Researcher: The surface this nanobody covers is a largely hydrophobic helix and its neighbouring loops, on an HNH endonuclease from Caloramator.

The target sequence is: MFIDPKFKIALKCKECGKFKVFDIDLFKEKLGSFHCDCKNNILNYGIKGANIILEADCVFCNKKHRLKFKVRDIIEKPLKIINCPFTDFEIIFAGKNNSVDDIISKYESDMIELLKLLGFDIQVNLRRF

The starting nanobody is: QVQLVETGGGLVQAGGSLRLSCAASGNNVFIFVAGWFRQAPGKQRELVAAITRNGRTSYADSVKGRFTISRDNTKGSVYLQMNSLKPEDTAVYYCAAYLGGRGVRLSQYWGRGTQVTVSS

Backbone model:
């Protein structure tokens, strides 16, 4: 069985409202911190044994969540969706190849289309959501 | 999937008022941005009013001062208060929102519309 330790992880920044996509290679880095372009720290991760621990800023409940998963449950699936433990809203998207990029593109495309219909300037208004 | 539902439409005399409500069927939702559109027979759909996550509003010139969009974040609802109604306001009114929720994929959603008829 081949195990590829590389995956993408995406979540929405609560401060600027944009999805951010990060590349993780568990063979290169056992821990990391990810920041939005607006400087907000939105995701930290660390490996402990066979587990990955995620600490994520939640756009829906405004709390940081410390979430623990088996590494293989993330790296062996094309897409894993992780929910806010308080609201059950989808907050973190982790996966292989294009799966994360595809779902984020769909979410952003839907929002951008509606913003245009509502008459908002796309470049300015994305920071307000 | 979830459906936005408009209520509050009907027949009203010119100069009267109506309040439209928009809510997602059966679920608590979190609305990022929402708006009201209208379409009269034989005309293109037009934007009436919009409201953002932080409560900023905008209006079509034809309704400024007469219509007020608002939202209730606790209920996940959007409203359109329509005052000083004119026959030109006669249309099907649609609610649209970018929203998500428990069991609700983050996306844009549209209602089926509610008829507003303003008689002279």
């Amino acid at each position: 069985m081949f195990i590829d330790p590389k995956f993408k992880i995406a979540l929405k920044c609560k401060e600027c409202g944009k999805f951010k996509v990060f590349d993780i290679d568990l063979f290169k880095e056992k821990l990391g911190s990810f920041h939005c372009d607006c400087k907000n720290n939105i995701l930290n991760y660390g490996i402990k044994g066979a587990n990955i621990i995620l600490e994520a800023d939640c756009v829906f409940c405004n709390k940081k969540h410390r979430l623990k998963f088996k590494v293989r449950d993330i790296i062996e699936k094309p897409l894993k969706i992780i929910n806010c433990p308080f609201t059950d809203f989808e907050i973190i998207f982790a996966g292989k190849n294009n799966s994360v990029d595809d779902i984020i593109s769909k979410y952003e495309s839907d929002m951008i289309e509606l913003l245009k219909l509502l008459g908002f300037d796309i470049q300015v208004n994305l920071r307000r959501f | 999937q979830v459906q936005l539902v408009e209520t509050g439409g009907g027949l009203v005399q010119a100069g009267g008022s109506l309040r439209l409500s928009c809510a997602a069927s059966g679920n608590n939702v979190f609305i990022f941005v929402a708006g009201w559109f209208r379409q009269a027979p034989g005309k293109q759909r037009e934007l009436v009013a919009a409201i953002t996550r932080n409560g900023r509003t905008s209006y079509a010139d034809s309704v400024k001062g007469r219509f007020t969009i608002s939202r209730d974040n606790t209920k996940g609802s959007v409203y359109l208060q329509m005052n000083s109604l004119k026959p030109e306001d006669t249309a099907v009114y649609y609610c649209a929102a970018y929203l998500g929720g428990r069991g609700v994929r983050l996306s844009q959603y549209w209602g089926r519309g509610t008829q507003v008829t303003v008689s002279s």

How do they fit together?

Modeller: Counting sequentially along each chain, the binder's V33, F37, L47 and A50 gather around the target's L118, while F30 and F32 lie against the target's F60. CDR3 runs along the helix. All structures here, and every gain, loss or tie, are computational estimates rather than measurements. Each step is compared with the reference, the best design so far.

Researcher: What does the first replacement, R102->S in CDR3, do?

Modeller: Predicted affinity is lower. The arginine rests against the target's loop residue D88, and serine probably lacks the reach to do so. The variant has no reliable pose, and the starting design stays the reference.

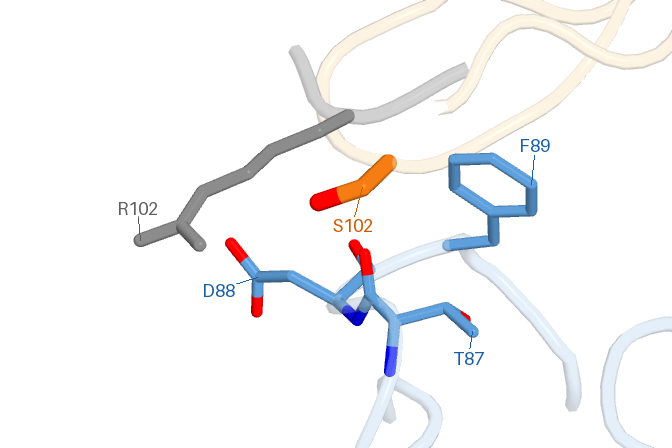
R102->S overlaid on the earlier pose near target T87, D88 and F89, with the old side chain gray, the new one orange and target residues blue. Each close-up shows one of several predicted models, with close polar atoms joined by dashes; a bond that most other predictions lack is treated as absent in the text.

Researcher: What about V33->F and G35->Y in CDR1, with R105->Y in CDR3?

Modeller: That set comes out behind in the prediction. V33 nestles among the target's L115, L118, F120 and F129, G35 grazes L118, and R105 hydrogen-bonds to the target's Y107. The new rings may crowd the interface, but their placement is uncertain and no single one can be blamed.

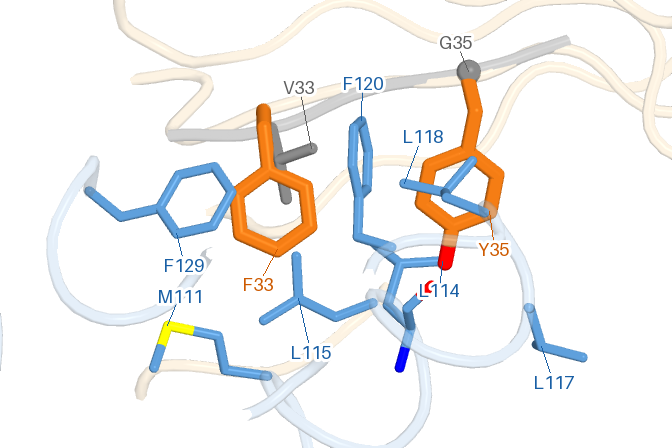
V33->F and G35->Y overlaid on the earlier pose, with target L115, L118, F120 and F129.

Researcher: And R53->S in CDR2?

Modeller: Computed binding goes down. The arginine hydrogen-bonds to the backbone of the target's V59 and leans on F129. Serine may be too short for either in this arrangement, though the variant gives no dependable pose to check.

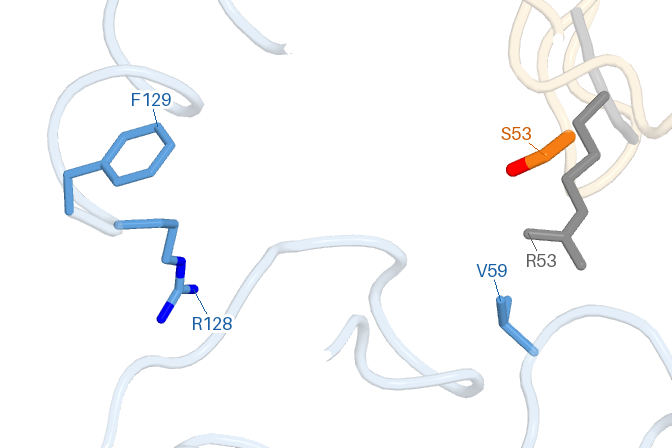
R53->S beside target V59, R128 and F129.

Researcher: How does V33->W fare?

Modeller: It is predicted to impair binding. Valine already meets the target's leucines and phenylalanines closely, and with tryptophan the complex cannot be placed with confidence. The likely lesson is that size matters here as well as hydrophobicity.

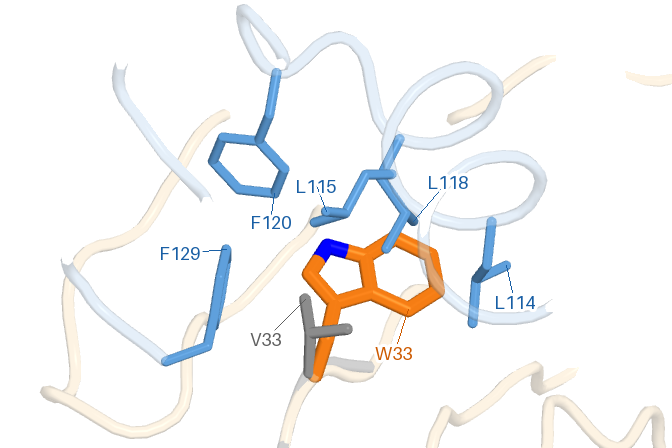
V33->W overlaid on the earlier pose, among target L114, L115, L118, F120 and F129.

Researcher: What happens with G100->Q in CDR3?

Modeller: Predicted affinity is higher, and this becomes the reference. Glycine only brushes the target's F89, whereas glutamine lies against F60, plausibly covering more of that ring. Elsewhere, the binder's R53 gains a hydrogen bond to the backbone of target K14, while R105 loses its bond to Y107 and nears the like-charged K106.

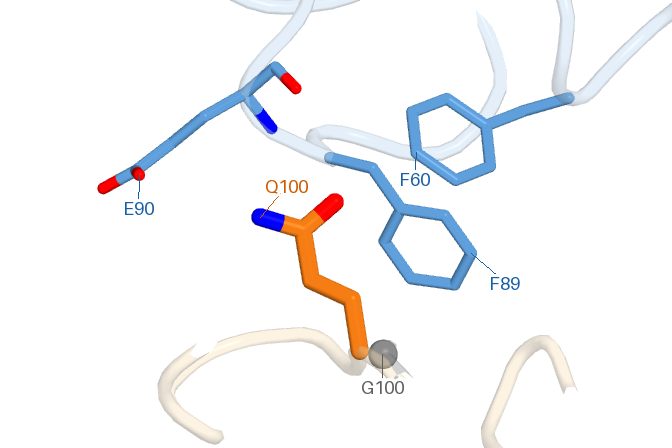
G100->Q with target F60, F89 and E90.

Researcher: And next door, G101->A?

Modeller: It comes out ahead in the prediction and is kept. Like the glycine, alanine only skims the target's F89, but the binder's Q100 now settles against that ring too. Alanine allows fewer backbone conformations, so it may help by steadying the loop.

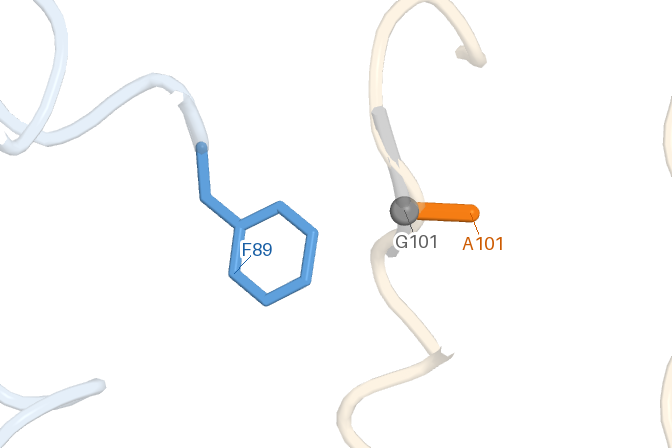
G101->A next to target F89.

Researcher: What comes of R53->Q, Y98->D and Q100->F together?

Modeller: Computed binding goes down sharply, and no trustworthy pose emerges. In the reference, R53 bonds to the target's K14 backbone and Q100 covers F60 and F89. Y98, in CDR3, hydrogen-bonds to the backbone of target Y107 and rests on D110 and M111. Aspartate there would remove a ring and bring negative charge near D110, a plausible cost that this step cannot isolate.

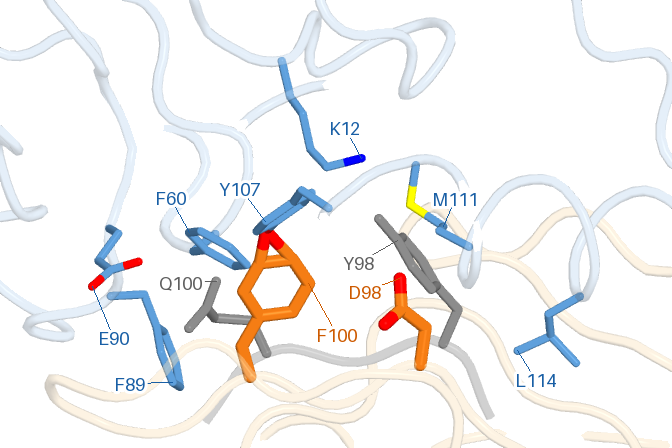
Y98->D and Q100->F with target F60, F89, Y107 and M111.

Researcher: And A34->R in CDR1 with Y98->D and L106->Q in CDR3?

Modeller: Predicted affinity is much lower, again without a reliable pose. A34 sits at the edge of the target's L118, and L106 lies against F19 and Y107, so these replacements bring charged or polar groups to hydrophobic surface. Y98->D is shared with the previous step, which makes it a suspect without proving the case.

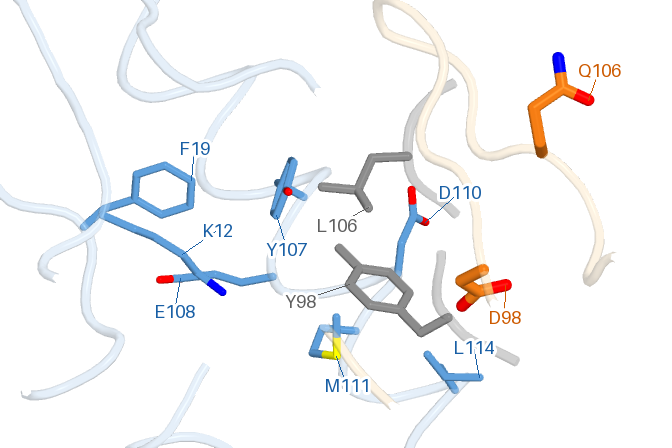
Y98->D and L106->Q with target F19, Y107, D110 and M111.

Researcher: What does F32->D do in CDR1?

Modeller: It is predicted to be strongly deleterious. The phenylalanine lies against the target's K12 and F60, and the variant has no well-defined pose. Aspartate could in principle pair with the lysine, but the result suggests that this site needs the ring's broad nonpolar surface.

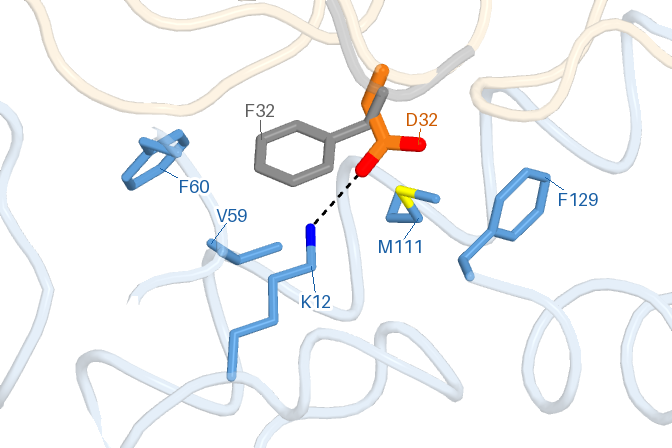
F32->D with target K12, V59 and F60.

Researcher: How about S58->N in CDR2?

Modeller: Computed binding goes up, giving a new reference. Serine hardly reaches the target's L118 and F120. The longer asparagine hydrogen-bonds to the L118 backbone and rests on F120. An amide probably suits this spot because backbone groups at a helix end are often free to accept a partner.

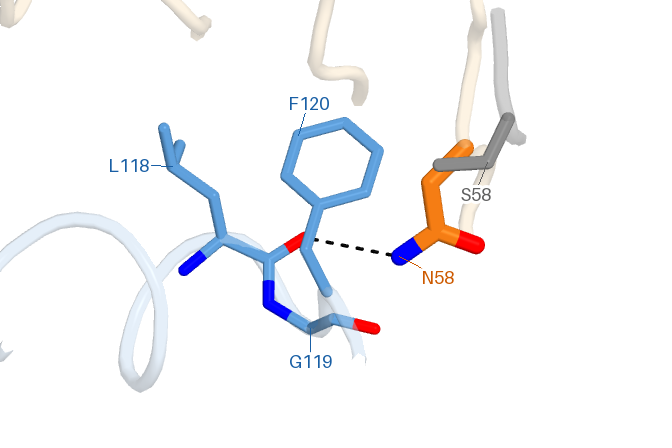
S58->N with target L118, G119 and F120.

Researcher: What is the effect of R53->E?

Modeller: The variant comes out behind in the prediction. In the current reference R53 has no persistent target contact, and glutamate only brushes the target's V59. The contacts do not explain the drop.

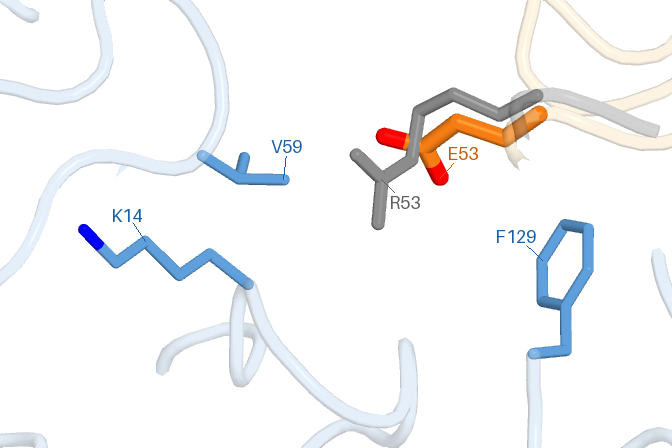
R53->E near target K14, V59 and F129.

Researcher: And R53->E with N54->G and R56->T, all in CDR2?

Modeller: Together they are predicted to improve binding, and all are carried forward. Neither R53 nor N54 holds a steady contact beforehand. Now E53 and G54 both form backbone hydrogen bonds with the target's L126, and E53 makes a salt bridge with R127. T56 only grazes the target's F120, where the arginine rested. Since glutamate alone is unfavorable, its neighbours evidently matter. Perhaps glycine lets the loop turn, while the reduced positive charge suits the target's arginine-bearing tail.

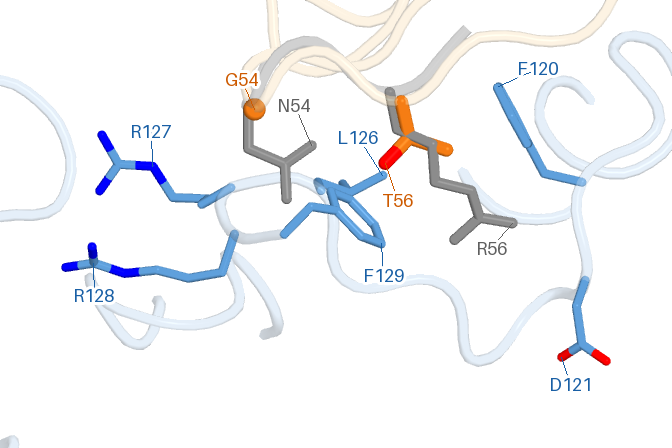
R56->T and N54->G with target F120, L126, R127, R128 and F129.

Researcher: What about V33->M, with A96->V and L106->I in CDR3?

Modeller: Computed binding goes down a long way. Methionine keeps the target's L115 but trades L118 and F120 for M111 and L114. V96 makes fuller contact with L114, while I106 keeps Y107 and loses F19. The binder's E53 gains a salt bridge to K12, but CDR2 loses its hold on L126. The causes cannot be separated, though the result fits position 33 preferring a compact side chain.

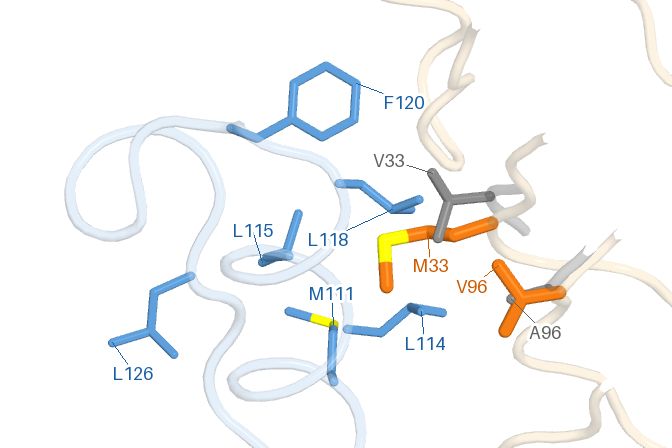
V33->M and A96->V with target M111, L114, L115, L118 and F120.

Researcher: How do V104->R, R105->G and L106->F fare in CDR3?

Modeller: The combination is predicted to be beneficial and becomes the reference. F106 keeps leucine's contacts with the target's F19 and Y107 and extends to K12, F60 and F93. Position 105, which only skimmed Y107, now hydrogen-bonds through its backbone to the target's E90, and Q100 bonds to the E90 backbone. R104 just reaches E90, where valine had no lasting contact. CDR2's backbone bonds to L126 disappear. A ring filling an aromatic pocket is an appealing explanation, but the credit belongs to the set.

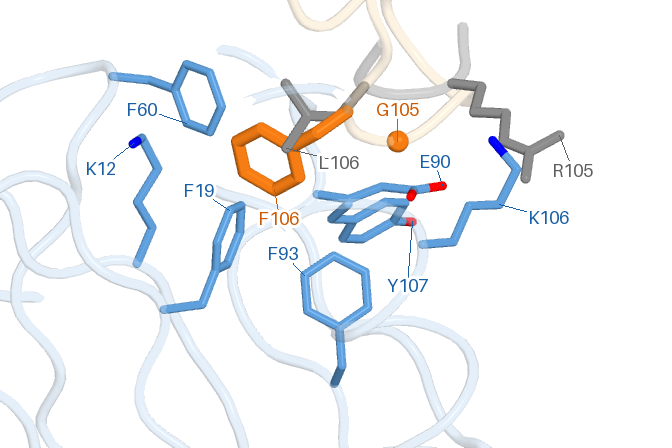
L106->F and R105->G with target K12, F19, F60, E90, F93 and Y107.

Researcher: What follows from G105->S?

Modeller: Predicted affinity is lower, so glycine stays. Serine bonds to and leans on the target's Y107 in place of the backbone link to E90. The binder's S107 and Q108 each lose a contact with target D110, although CDR2 regains its L126 bonds. Glycine may permit a loop shape that serves both E90 and the helix.

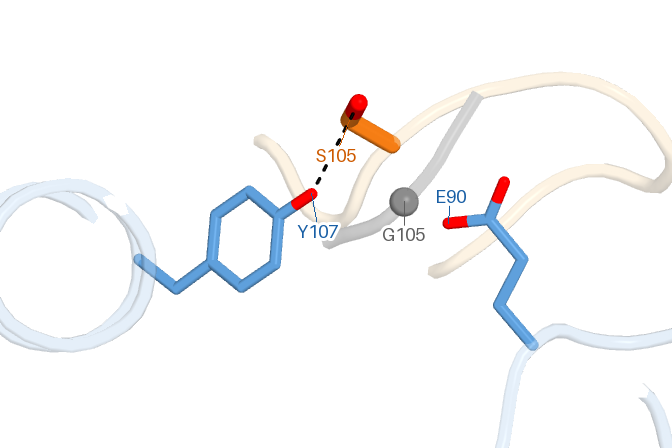
G105->S with target E90 and Y107.

Researcher: And G103->H, also in CDR3?

Modeller: It is predicted to be neutral, and the reference is unchanged. Glycine brushes the target's E90, and histidine adds only glancing contact with N83 and D88. The position seems to have room for a side chain without gripping it.

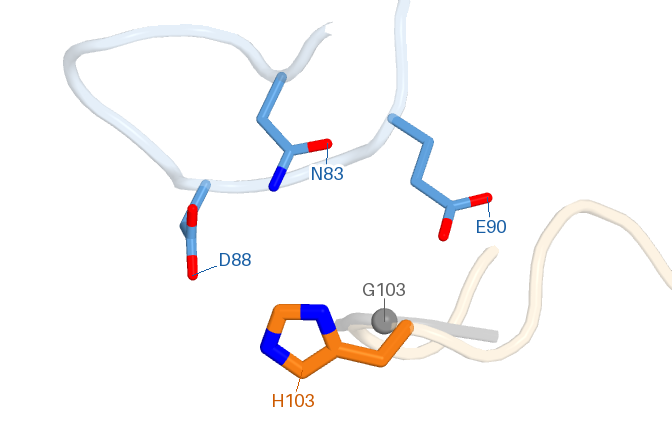
G103->H near target N83, D88 and E90.

Researcher: Which design is best overall?

Modeller: The one carrying R53->E, N54->G, R56->T, S58->N, G100->Q, G101->A, V104->R, R105->G and L106->F. Its predicted affinity is far higher than the starting design's, and its interface is modelled with confidence.

Its sequence is: QVQLVETGGGLVQAGGSLRLSCAASGNNVFIFVAGWFRQAPGKQRELVAAITEGGTTNYADSVKGRFTISRDNTKGSVYLQMNSLKPEDTAVYYCAAYLQARGRGFSQYWGRGTQVTVSS

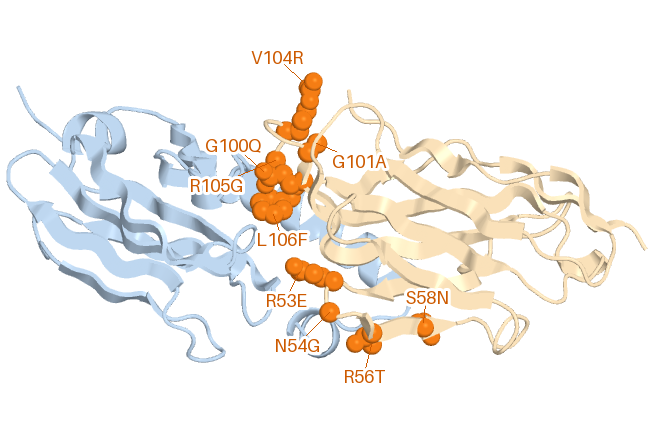
The whole final complex, with the target pale blue, the binder pale orange and side chains that differ from the start as orange spheres.

Researcher: So what does this target want from a binder?

Modeller: The predictions favor a close hydrophobic fit around the target's L115, L117, L118 and F120, supplied by the binder's compact V33 and A50 and framework F37, L47 and W110. At the rim, the amide of N58 reaches the L118 backbone. They also favor aromatic rings at binder positions 30, 32 and 106 around the target's F60, and Y98 against the helix, though the evidence is most direct for F32.

In CDR3, they favor glutamine at 100 across the target's F60 and F89, a small alanine at 101, a long arginine at 102 beside D88, and glycine at 105 next to E90. The binder's polar S107 and Q108 supply hydrogen bonds to the target's D110 and E113. In CDR2, E53 is favored only in company with the changes at 54 and 56, and the L126 bonds appear dispensable.

The predictions argue against bulk at position 33, aspartate at 32, shortening R102 to serine and giving 105 a serine side chain. Less certainly, they also disfavor an acid at 98 and a polar residue at 106.